# Changing the loops of an antibody Fv against KefF

The target is the glutathione-regulated potassium-efflux system ancillary protein KefF, from Pseudomonadota.

Target sequence: MHALIVVSHPLPDSLTHSVATAIAQGIAESDPQNSSELADLTQEGFNPTFTAEDMAAFHLTGATPAEVVAEQSRIDKADALVLVFPVYWWSMPGLLKGWIDRVFSNGWAYEETADGNVVKKLGRLRVHLVALGAASQKNLRYSRVYRCV

Starting Fv, numbered sequentially along each chain: VH: EVQLQESGPSLVKPSQTLSLTCSVTGDVIIINKWSWIRKFPGNKLEYMGYINGKGKRYYHPSLKSRISITRDTSKNQYYLQLNSVTTEDTATYYCARYPNYYWGQGTSVTVSS VL: DIVLTQSPATLSVTPGDSVSLSCRASQSVKVNLHWYQQKSHESPRLLIKYAAALVSGIPSRFSGSGSGTDFTLSINSVETEDFGMYFCQQDDSLPYTFGGGTKLEIK

Backbone model:
Amino acid sequence: MHALIVVSHPLPDSLTHSVATAIAQGIAESDPQNSSELADLTQEGFNPTFTAEDMAAFHLTGATPAEVVAEQSRIDKADALVLVFPVYWWSMPGLLKGWIDRVFSNGWAYEETADGNVVKKLGRLRVHLVALGAASQKNLRYSRVYRCV
Amino acid sequence: EVQLQESGPSLVKPSQTLSLTCSVTGDVIIINKWSWIRKFPGNKLEYMGYINGKGKRYYHPSLKSRISITRDTSKNQYYLQLNSVTTEDTATYYCARYPNYYWGQGTSVTVSS
Amino acid sequence: DIVLTQSPATLSVTPGDSVSLSCRASQSVKVNLHWYQQKSHESPRLLIKYAAALVSGIPSRFSGSGSGTDFTLSINSVETEDFGMYFCQQDDSLPYTFGGGTKLEIK
Repeated sequence: MHALIVVSHPLPDSLTHSVATAIAQGIAESDPQNSSELADLTQEGFNPTFTAEDMAAFHLTGATPAEVVAEQSRIDKADALVLVFPVYWWSMPGLLKGWIDRVFSNGWAYEETADGNVVKKLGRLRVHLVALGAASQKNLRYSRVYRCV
Repeated sequence: EVQLQESGPSLVKPSQTLSLTCSVTGDVIIINKWSWIRKFPGNKLEYMGYINGKGKRYYHPSLKSRISITRDTSKNQYYLQLNSVTTEDTATYYCARYPNYYWGQGTSVTVSS
Repeated sequence: DIVLTQSPATLSVTPGDSVSLSCRASQSVKVNLHWYQQKSHESPRLLIKYAAALVSGIPSRFSGSGSGTDFTLSINSVETEDFGMYFCQQDDSLPYTFGGGTKLEIK
């Protein structure tokens, strides 16, 4: 089993990265045949912006953007996808959301049939979300609320 | 930032064992695959093998009887051993993280008596 | 083993010229083909991943195309810093393999 571990955090020494490391260790300990790969969306400079080119690919009227094809090819090599992220505003970070929006496209992740039904194409892929609530959220709440206002 | 640095001897005699170290900073070797790649005189590149975070190894079939890739997670280092070297093993040896975004600077190894 | 054949072996150009470098695989590697630049006394530098995806920080004058067996690296308006060796590499199947390289040199 090969796991792709996707992290979305602006800082390289984050708790998010530490959790990703712990998950990789747990995967390795559970079976000697397991492996993992890190996809650090910040370090790799993934562009989360959904554009007209992405829309054309979604409607099957244009080619899938090369950056998206690269991520899809990376996932195609994996049996499991693990998304590790801090919770921002009761959701995932915009970078990770944009990665999902662009990568899980029509024709690769799913396909619409002639009668309007959706055929899932990634049934073999196990997806795990590791959403990190801040243990120090009290400190972040005081600091961030005053700076954001 | 991720940095890889090869270290080891620049000269090895035929029939001896070549031993190289890759020191990794800015990342932890328990994630991803950690590769050894060599470039021969004449610019031919060969993917020698890897070790992953749990110590699972892959070796190029032509090297399988002579190669060993190991690691020390406490030092964040991984190692190449190539036994019974000949002059045909003269090359620049690189450590690299798979996917190969990050390479060491390379170390030149000459096999000569 | 998947053989990657790069052509031409050497390409002599003047700065400002646009060039294309070819890589052909002995069997389909899908889009699992990557392009590297290597200058003298330096380690390889990844330019293009998965046939066509430009790596962050690489100048936009570099582009890649192709899938399956035929791949092209293009440099629009070559600059003096672009001279050096270019390698394609496949990771579709083990053993991973590299092409023999194309040397880009000043005319």

Nothing here has been tested at the bench, so all structures and effects on binding are computed predictions.

## VL Val31Lys and VL Ala52Met

The first variant puts a positive charge in CDR-L1 and a longer hydrophobic side chain in CDR-L2. The starting design, our current lead, has no reliable placement on the target, so neither old residue has known contacts. Computed binding goes down. The variant's placement is also uncertain, and neither change can be singled out.

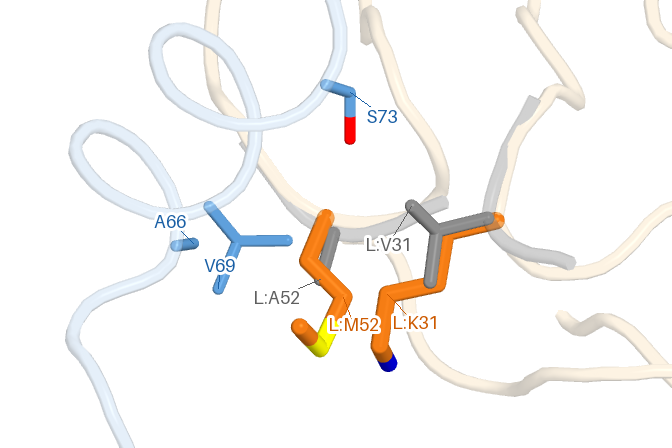
VL Val31Lys and Ala52Met with target Ala66, Val69 and Ser73, showing old side chains in gray, new ones in orange and target residues in blue. Each close-up shows one of several predicted models, with close polar atoms joined by dashes; only those that persist from model to model count as bonds in the text.

## VH Lys54Leu and VL Tyr50Phe

CDR-H2 trades a charged lysine for leucine, while a CDR-L2 tyrosine loses its hydroxyl. The partners of both old residues are unknown. The calculation disfavors the pair. Making these two spots more hydrophobic does not produce a dependable pose.

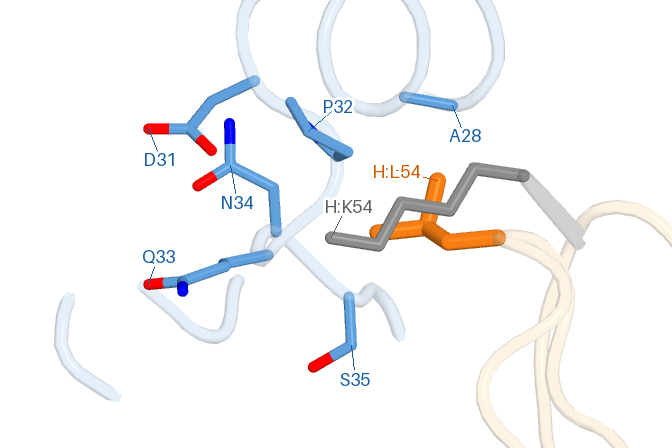
VH Lys54Leu with target Ala28, Pro32 and Asn34.

## VH Pro99Arg and VL Asp91Gly

Arginine replaces a rigid proline in CDR-H3, and CDR-L3 gives up an aspartate, neither with assigned contacts. This variant comes out behind in the prediction, its position unresolved. Both changes make the Fv more positive and may loosen a loop, but their effects cannot be separated.

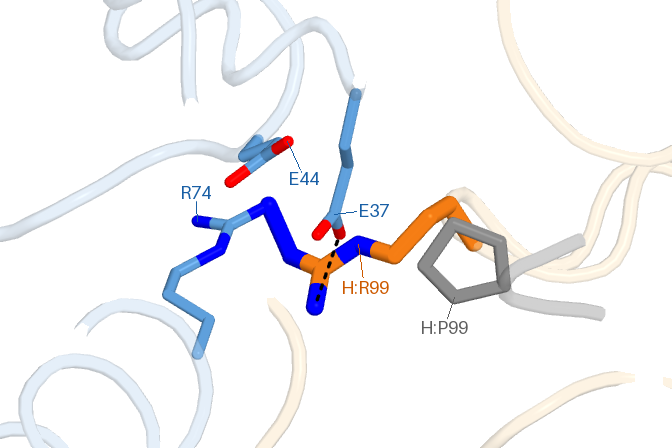
VH Pro99Arg with target Glu37, Glu44 and Arg74.

## VL Asn32Trp

A small polar residue in CDR-L1, with no established partner, becomes the largest aromatic. Computed binding drops. The indole ring may be hard to accommodate, although there is no trustworthy pose in which to check.

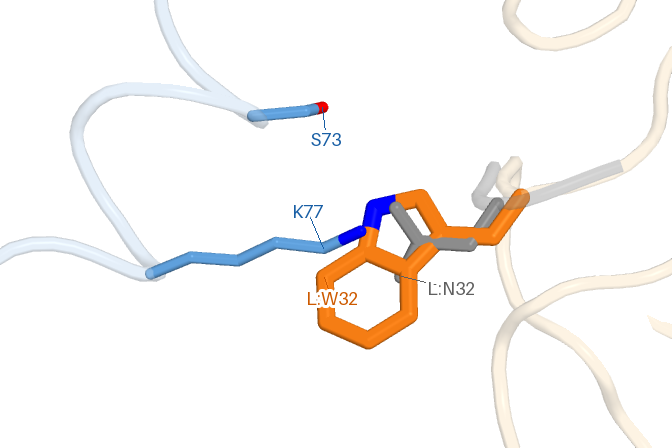
VL Asn32Trp with target Ser73 and Lys77.

## VL Ala52Val

This CDR-L2 alanine, whose contacts are undefined, grows into a branched valine. The change is disfavored by the calculation, and docking stays uncertain. Methionine was also part of a losing variant here, so the position may prefer a small side chain.

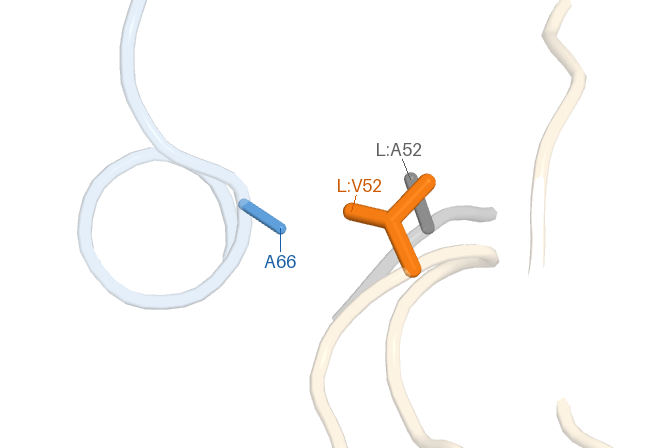
VL Ala52Val with target Ala66.

## VH Ile30Phe

In CDR-H1, an aromatic ring replaces an isoleucine that cannot yet be placed against the target. Computed binding is essentially unchanged, and the starting design remains the current lead. Either hydrophobic shape seems tolerated, but neither settles the pose.

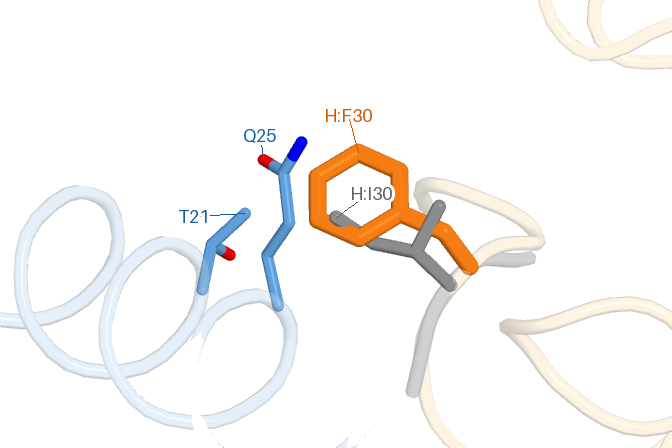
VH Ile30Phe with target Thr21 and Gln25.

## VH Tyr101Ile

A CDR-H3 tyrosine without known target contacts becomes isoleucine, losing both ring and hydroxyl. The prediction puts this variant behind. The tyrosine might support the shape of this short loop, but no contacts are available to explain the loss.

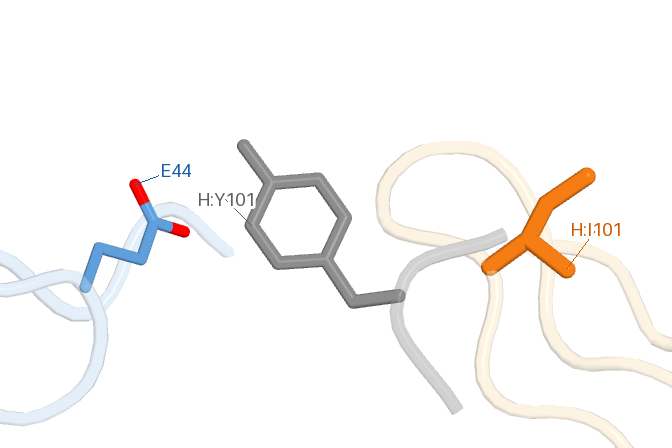
VH Tyr101Ile with target Glu44.

## VL Tyr50Gln

Glutamine can still form hydrogen bonds at this CDR-L2 position, but it lacks the flat face of tyrosine, whose partners remain undetermined. Computed binding falls, with no clear pose. The ring may matter, though keeping it as phenylalanine was not enough in the earlier pair.

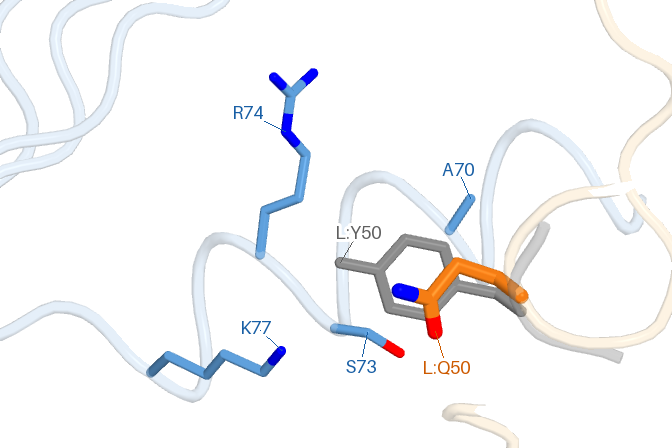
VL Tyr50Gln with target Ala70, Ser73, Arg74 and Lys77.

## VH Lys54Leu and VL Ala53Leu

The CDR-H2 leucine returns, now alongside a leucine in CDR-L2. Neither the lysine nor the alanine has reliable contacts. The combination is disfavored in the calculation and fails to dock convincingly. Both variants with VH Leu54 have carried a second change, so its own effect is unknown.

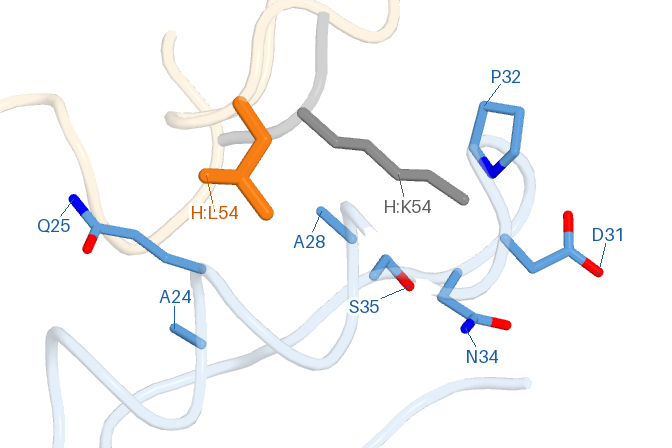
VH Lys54Leu with target Gln25, Ala28 and Pro32.

## VH Ile31Leu and VL Tyr50Lys

The branch of a CDR-H1 side chain moves outward by one carbon, and the CDR-L2 tyrosine becomes positively charged. What the originals touch is unsettled. Down goes computed binding, again without a firm placement. Lysine is the more drastic change, but the leucine could also contribute.

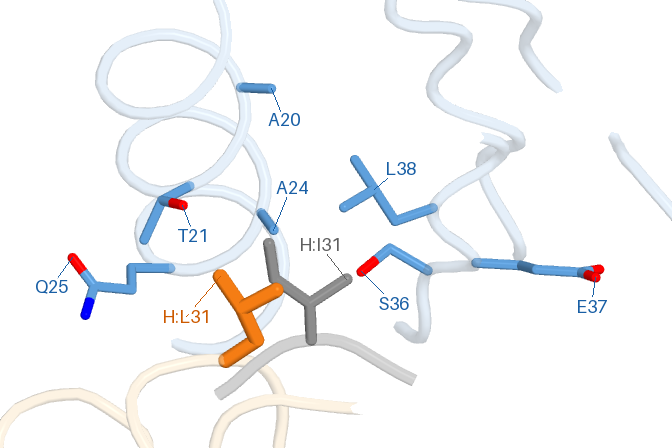
VH Ile31Leu with target Ala24, Glu37 and Leu38.

## VL Tyr50Phe and VL Asp91Asn

Two conservative changes remove a hydroxyl from CDR-L2 and a negative charge from CDR-L3, both at residues with unassigned contacts. The variant trails the current lead in the prediction, and its pose is unreliable. Since the shapes are nearly preserved, one or both polar groups may be useful.

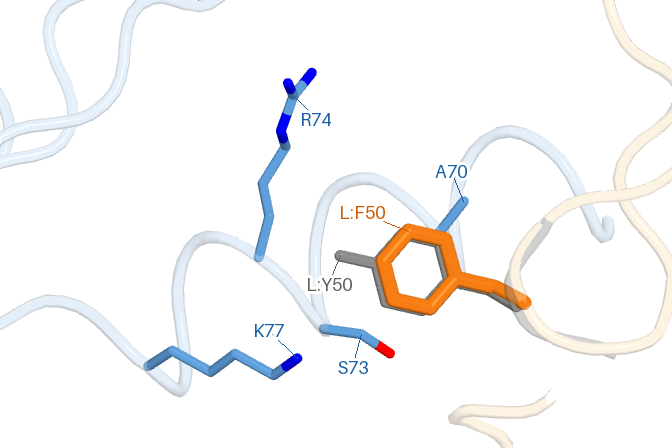
VL Tyr50Phe with target Ala70, Ser73, Arg74 and Lys77.

## VH Asn32Ala and VL Ala53Asn

CDR-H1 loses an amide and CDR-L2 gains one, at positions with no defined partners. The calculation disfavors this exchange. With the interface unresolved, the cost could come from either chain.

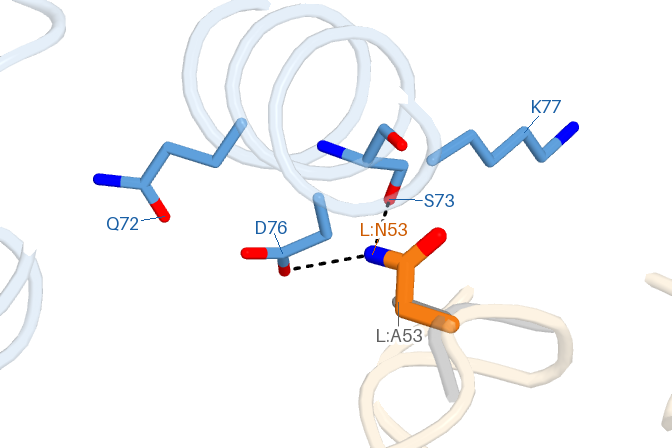
VL Ala53Asn with target Gln72, Ser73, Asp76 and Lys77, with the old binder overlaid on the new pose.

## VH Ile31Ser

Here the CDR-H1 isoleucine, its contacts still unknown, shrinks to a polar serine. Computed binding goes down and no dependable pose appears. Lost hydrophobic surface is a plausible cause, though the earlier pair containing leucine suggests that hydrophobicity is no guarantee.

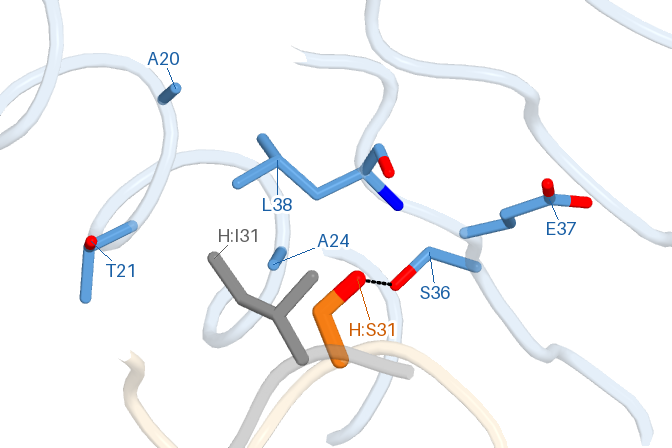
VH Ile31Ser with target Ala24, Glu37 and Leu38.

## VH Asn32Asp and VH Tyr102Ile

An amide in CDR-H1 becomes a carboxylate, and the tyrosine ending CDR-H3 becomes isoleucine. Neither starts with identifiable contacts. The pair comes out behind in the prediction. Aspartate cannot donate a side-chain hydrogen bond as asparagine can, but the uncertain pose and the second change leave that explanation open.

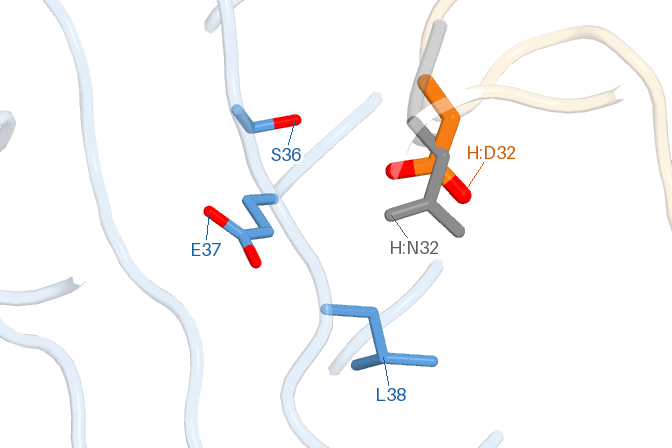
VH Asn32Asp with target Ser36, Glu37 and Leu38.

## VH Asn32Gly and VL Val31Leu

The same CDR-H1 asparagine loses its side chain entirely, while a CDR-L1 valine lengthens. Both lack assigned partners. Computed binding declines, and placement remains doubtful. Every variant replacing VH Asn32 has fallen behind, which hints that its amide matters, although none changes it alone.

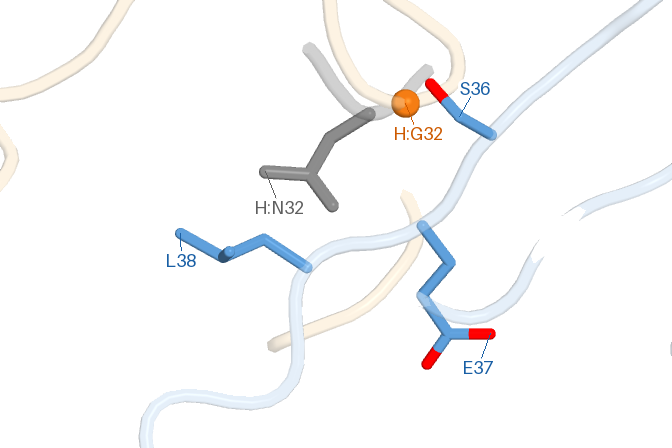
VH Asn32Gly with target Ser36, Glu37 and Leu38.

## VH Lys54Pro

The CDR-H2 lysine, which has no established contacts, becomes proline. This removes a charge and restricts the backbone. Computed binding goes up sharply, and the variant becomes the current lead.

The Fv now has a credible pose, with VH Pro54 resting against target Ala28 in a helix and target Pro32 in the following loop. These small nonpolar partners plausibly suit a compact ring better than a long charged chain. Proline may also steady CDR-H2, which could help explain why it succeeds where the leucine pairs did not.

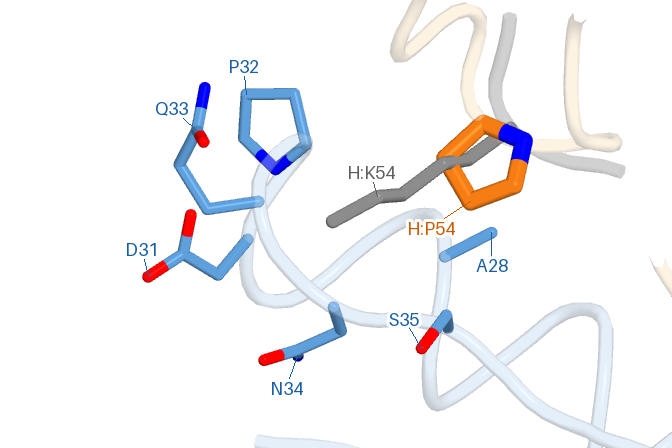
VH Lys54Pro with target Ala28, Pro32 and Asn34.

## VH Asn52Gln and VH Pro54Leu

Both changes lie in CDR-H2 of the new lead. VH Asn52, which only grazes target Asn34 and Ser35, gains a methylene. VH Pro54, against target Ala28 and Pro32, becomes leucine. The pair is favored by the calculation, and both changes are carried forward.

VH Gln52 now packs against target Ser35 on a strand, probably helped by its longer reach. VH Leu54 keeps target Ala28 and exchanges Pro32 for Glu29 on the helix. Over in CDR-H3, VH Asn100 gains a hydrogen bond to target Glu44, suggesting a wider adjustment of the fit.

Neither change can take the credit alone. Proline is evidently not essential, and leucine appears to depend on context: it may need Gln52, or its earlier VL partners may have masked a benefit.

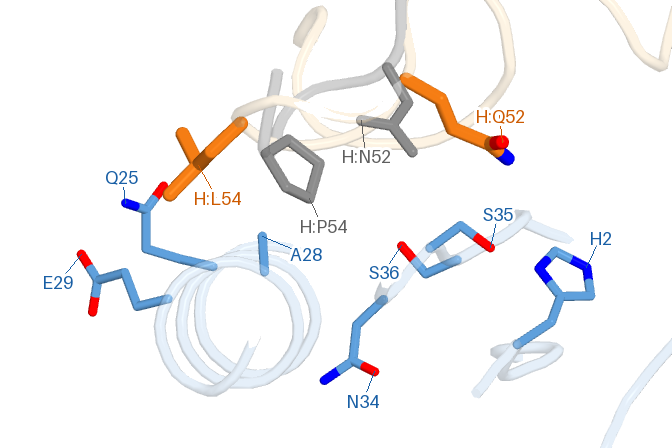
VH Pro54Leu and Asn52Gln with target Ala28, Glu29, Asn34 and Ser35.

## The resulting Fv

The best design overall differs from the start by VH Asn52Gln and VH Lys54Leu. Its predicted binding is far better, and its interface is modelled with confidence.

Final sequence: VH: EVQLQESGPSLVKPSQTLSLTCSVTGDVIIINKWSWIRKFPGNKLEYMGYIQGLGKRYYHPSLKSRISITRDTSKNQYYLQLNSVTTEDTATYYCARYPNYYWGQGTSVTVSS VL: DIVLTQSPATLSVTPGDSVSLSCRASQSVKVNLHWYQQKSHESPRLLIKYAAALVSGIPSRFSGSGSGTDFTLSINSVETEDFGMYFCQQDDSLPYTFGGGTKLEIK

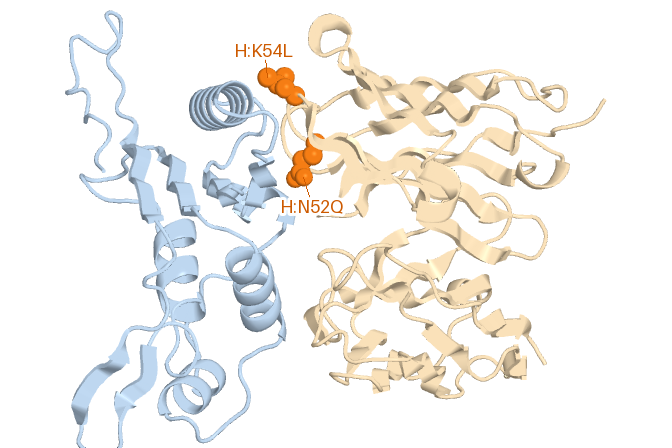
The whole final complex, with the target in pale blue, the binder in pale orange and side chains that differ from the start as orange spheres.

## What the predictions favor against KefF

Along one target helix, the predictions favor hydrophobic side chains. VH Val28 meets target Thr21, VH Ile30 meets Gln25 and Ala28, and VH Leu54 meets Ala28 and Glu29. VH Ile31 spans target Ala24 and the strand residues Glu37 and Leu38. Phenylalanine appears tolerated at VH 30, and VH 54 does well with proline, or with leucine alongside Gln52.

The target strand offers backbone hydrogen bonds. VH Asn32 bonds backbone to backbone with target Ser36 and also bonds to the backbone of Leu38, which argues for keeping its amide. VH Gln52 and Pro99 pack on target Ser35 and Glu37 respectively, while the polar VH Asn100 hydrogen-bonds to target Glu44.

VL covers another helix. Small nonpolar VL Ala53 and Val31 sit on target Ala66 and Val69, and the aromatic VL Tyr50 lies against target Ala70 and Ser73. VL Asp91 forms a salt bridge with target Lys77, so an acid suits that position.

The calculations argue against lysine at VH 54, serine at VH 31, isoleucine at VH 101, tryptophan at VL 32, glutamine at VL 50 and valine at VL 52. Replacing VH Asn32 or VL Asp91 also looks risky, though both were changed only in pairs. All these cautions come from comparisons with a starting design whose pose is uncertain, so their structural explanations remain tentative.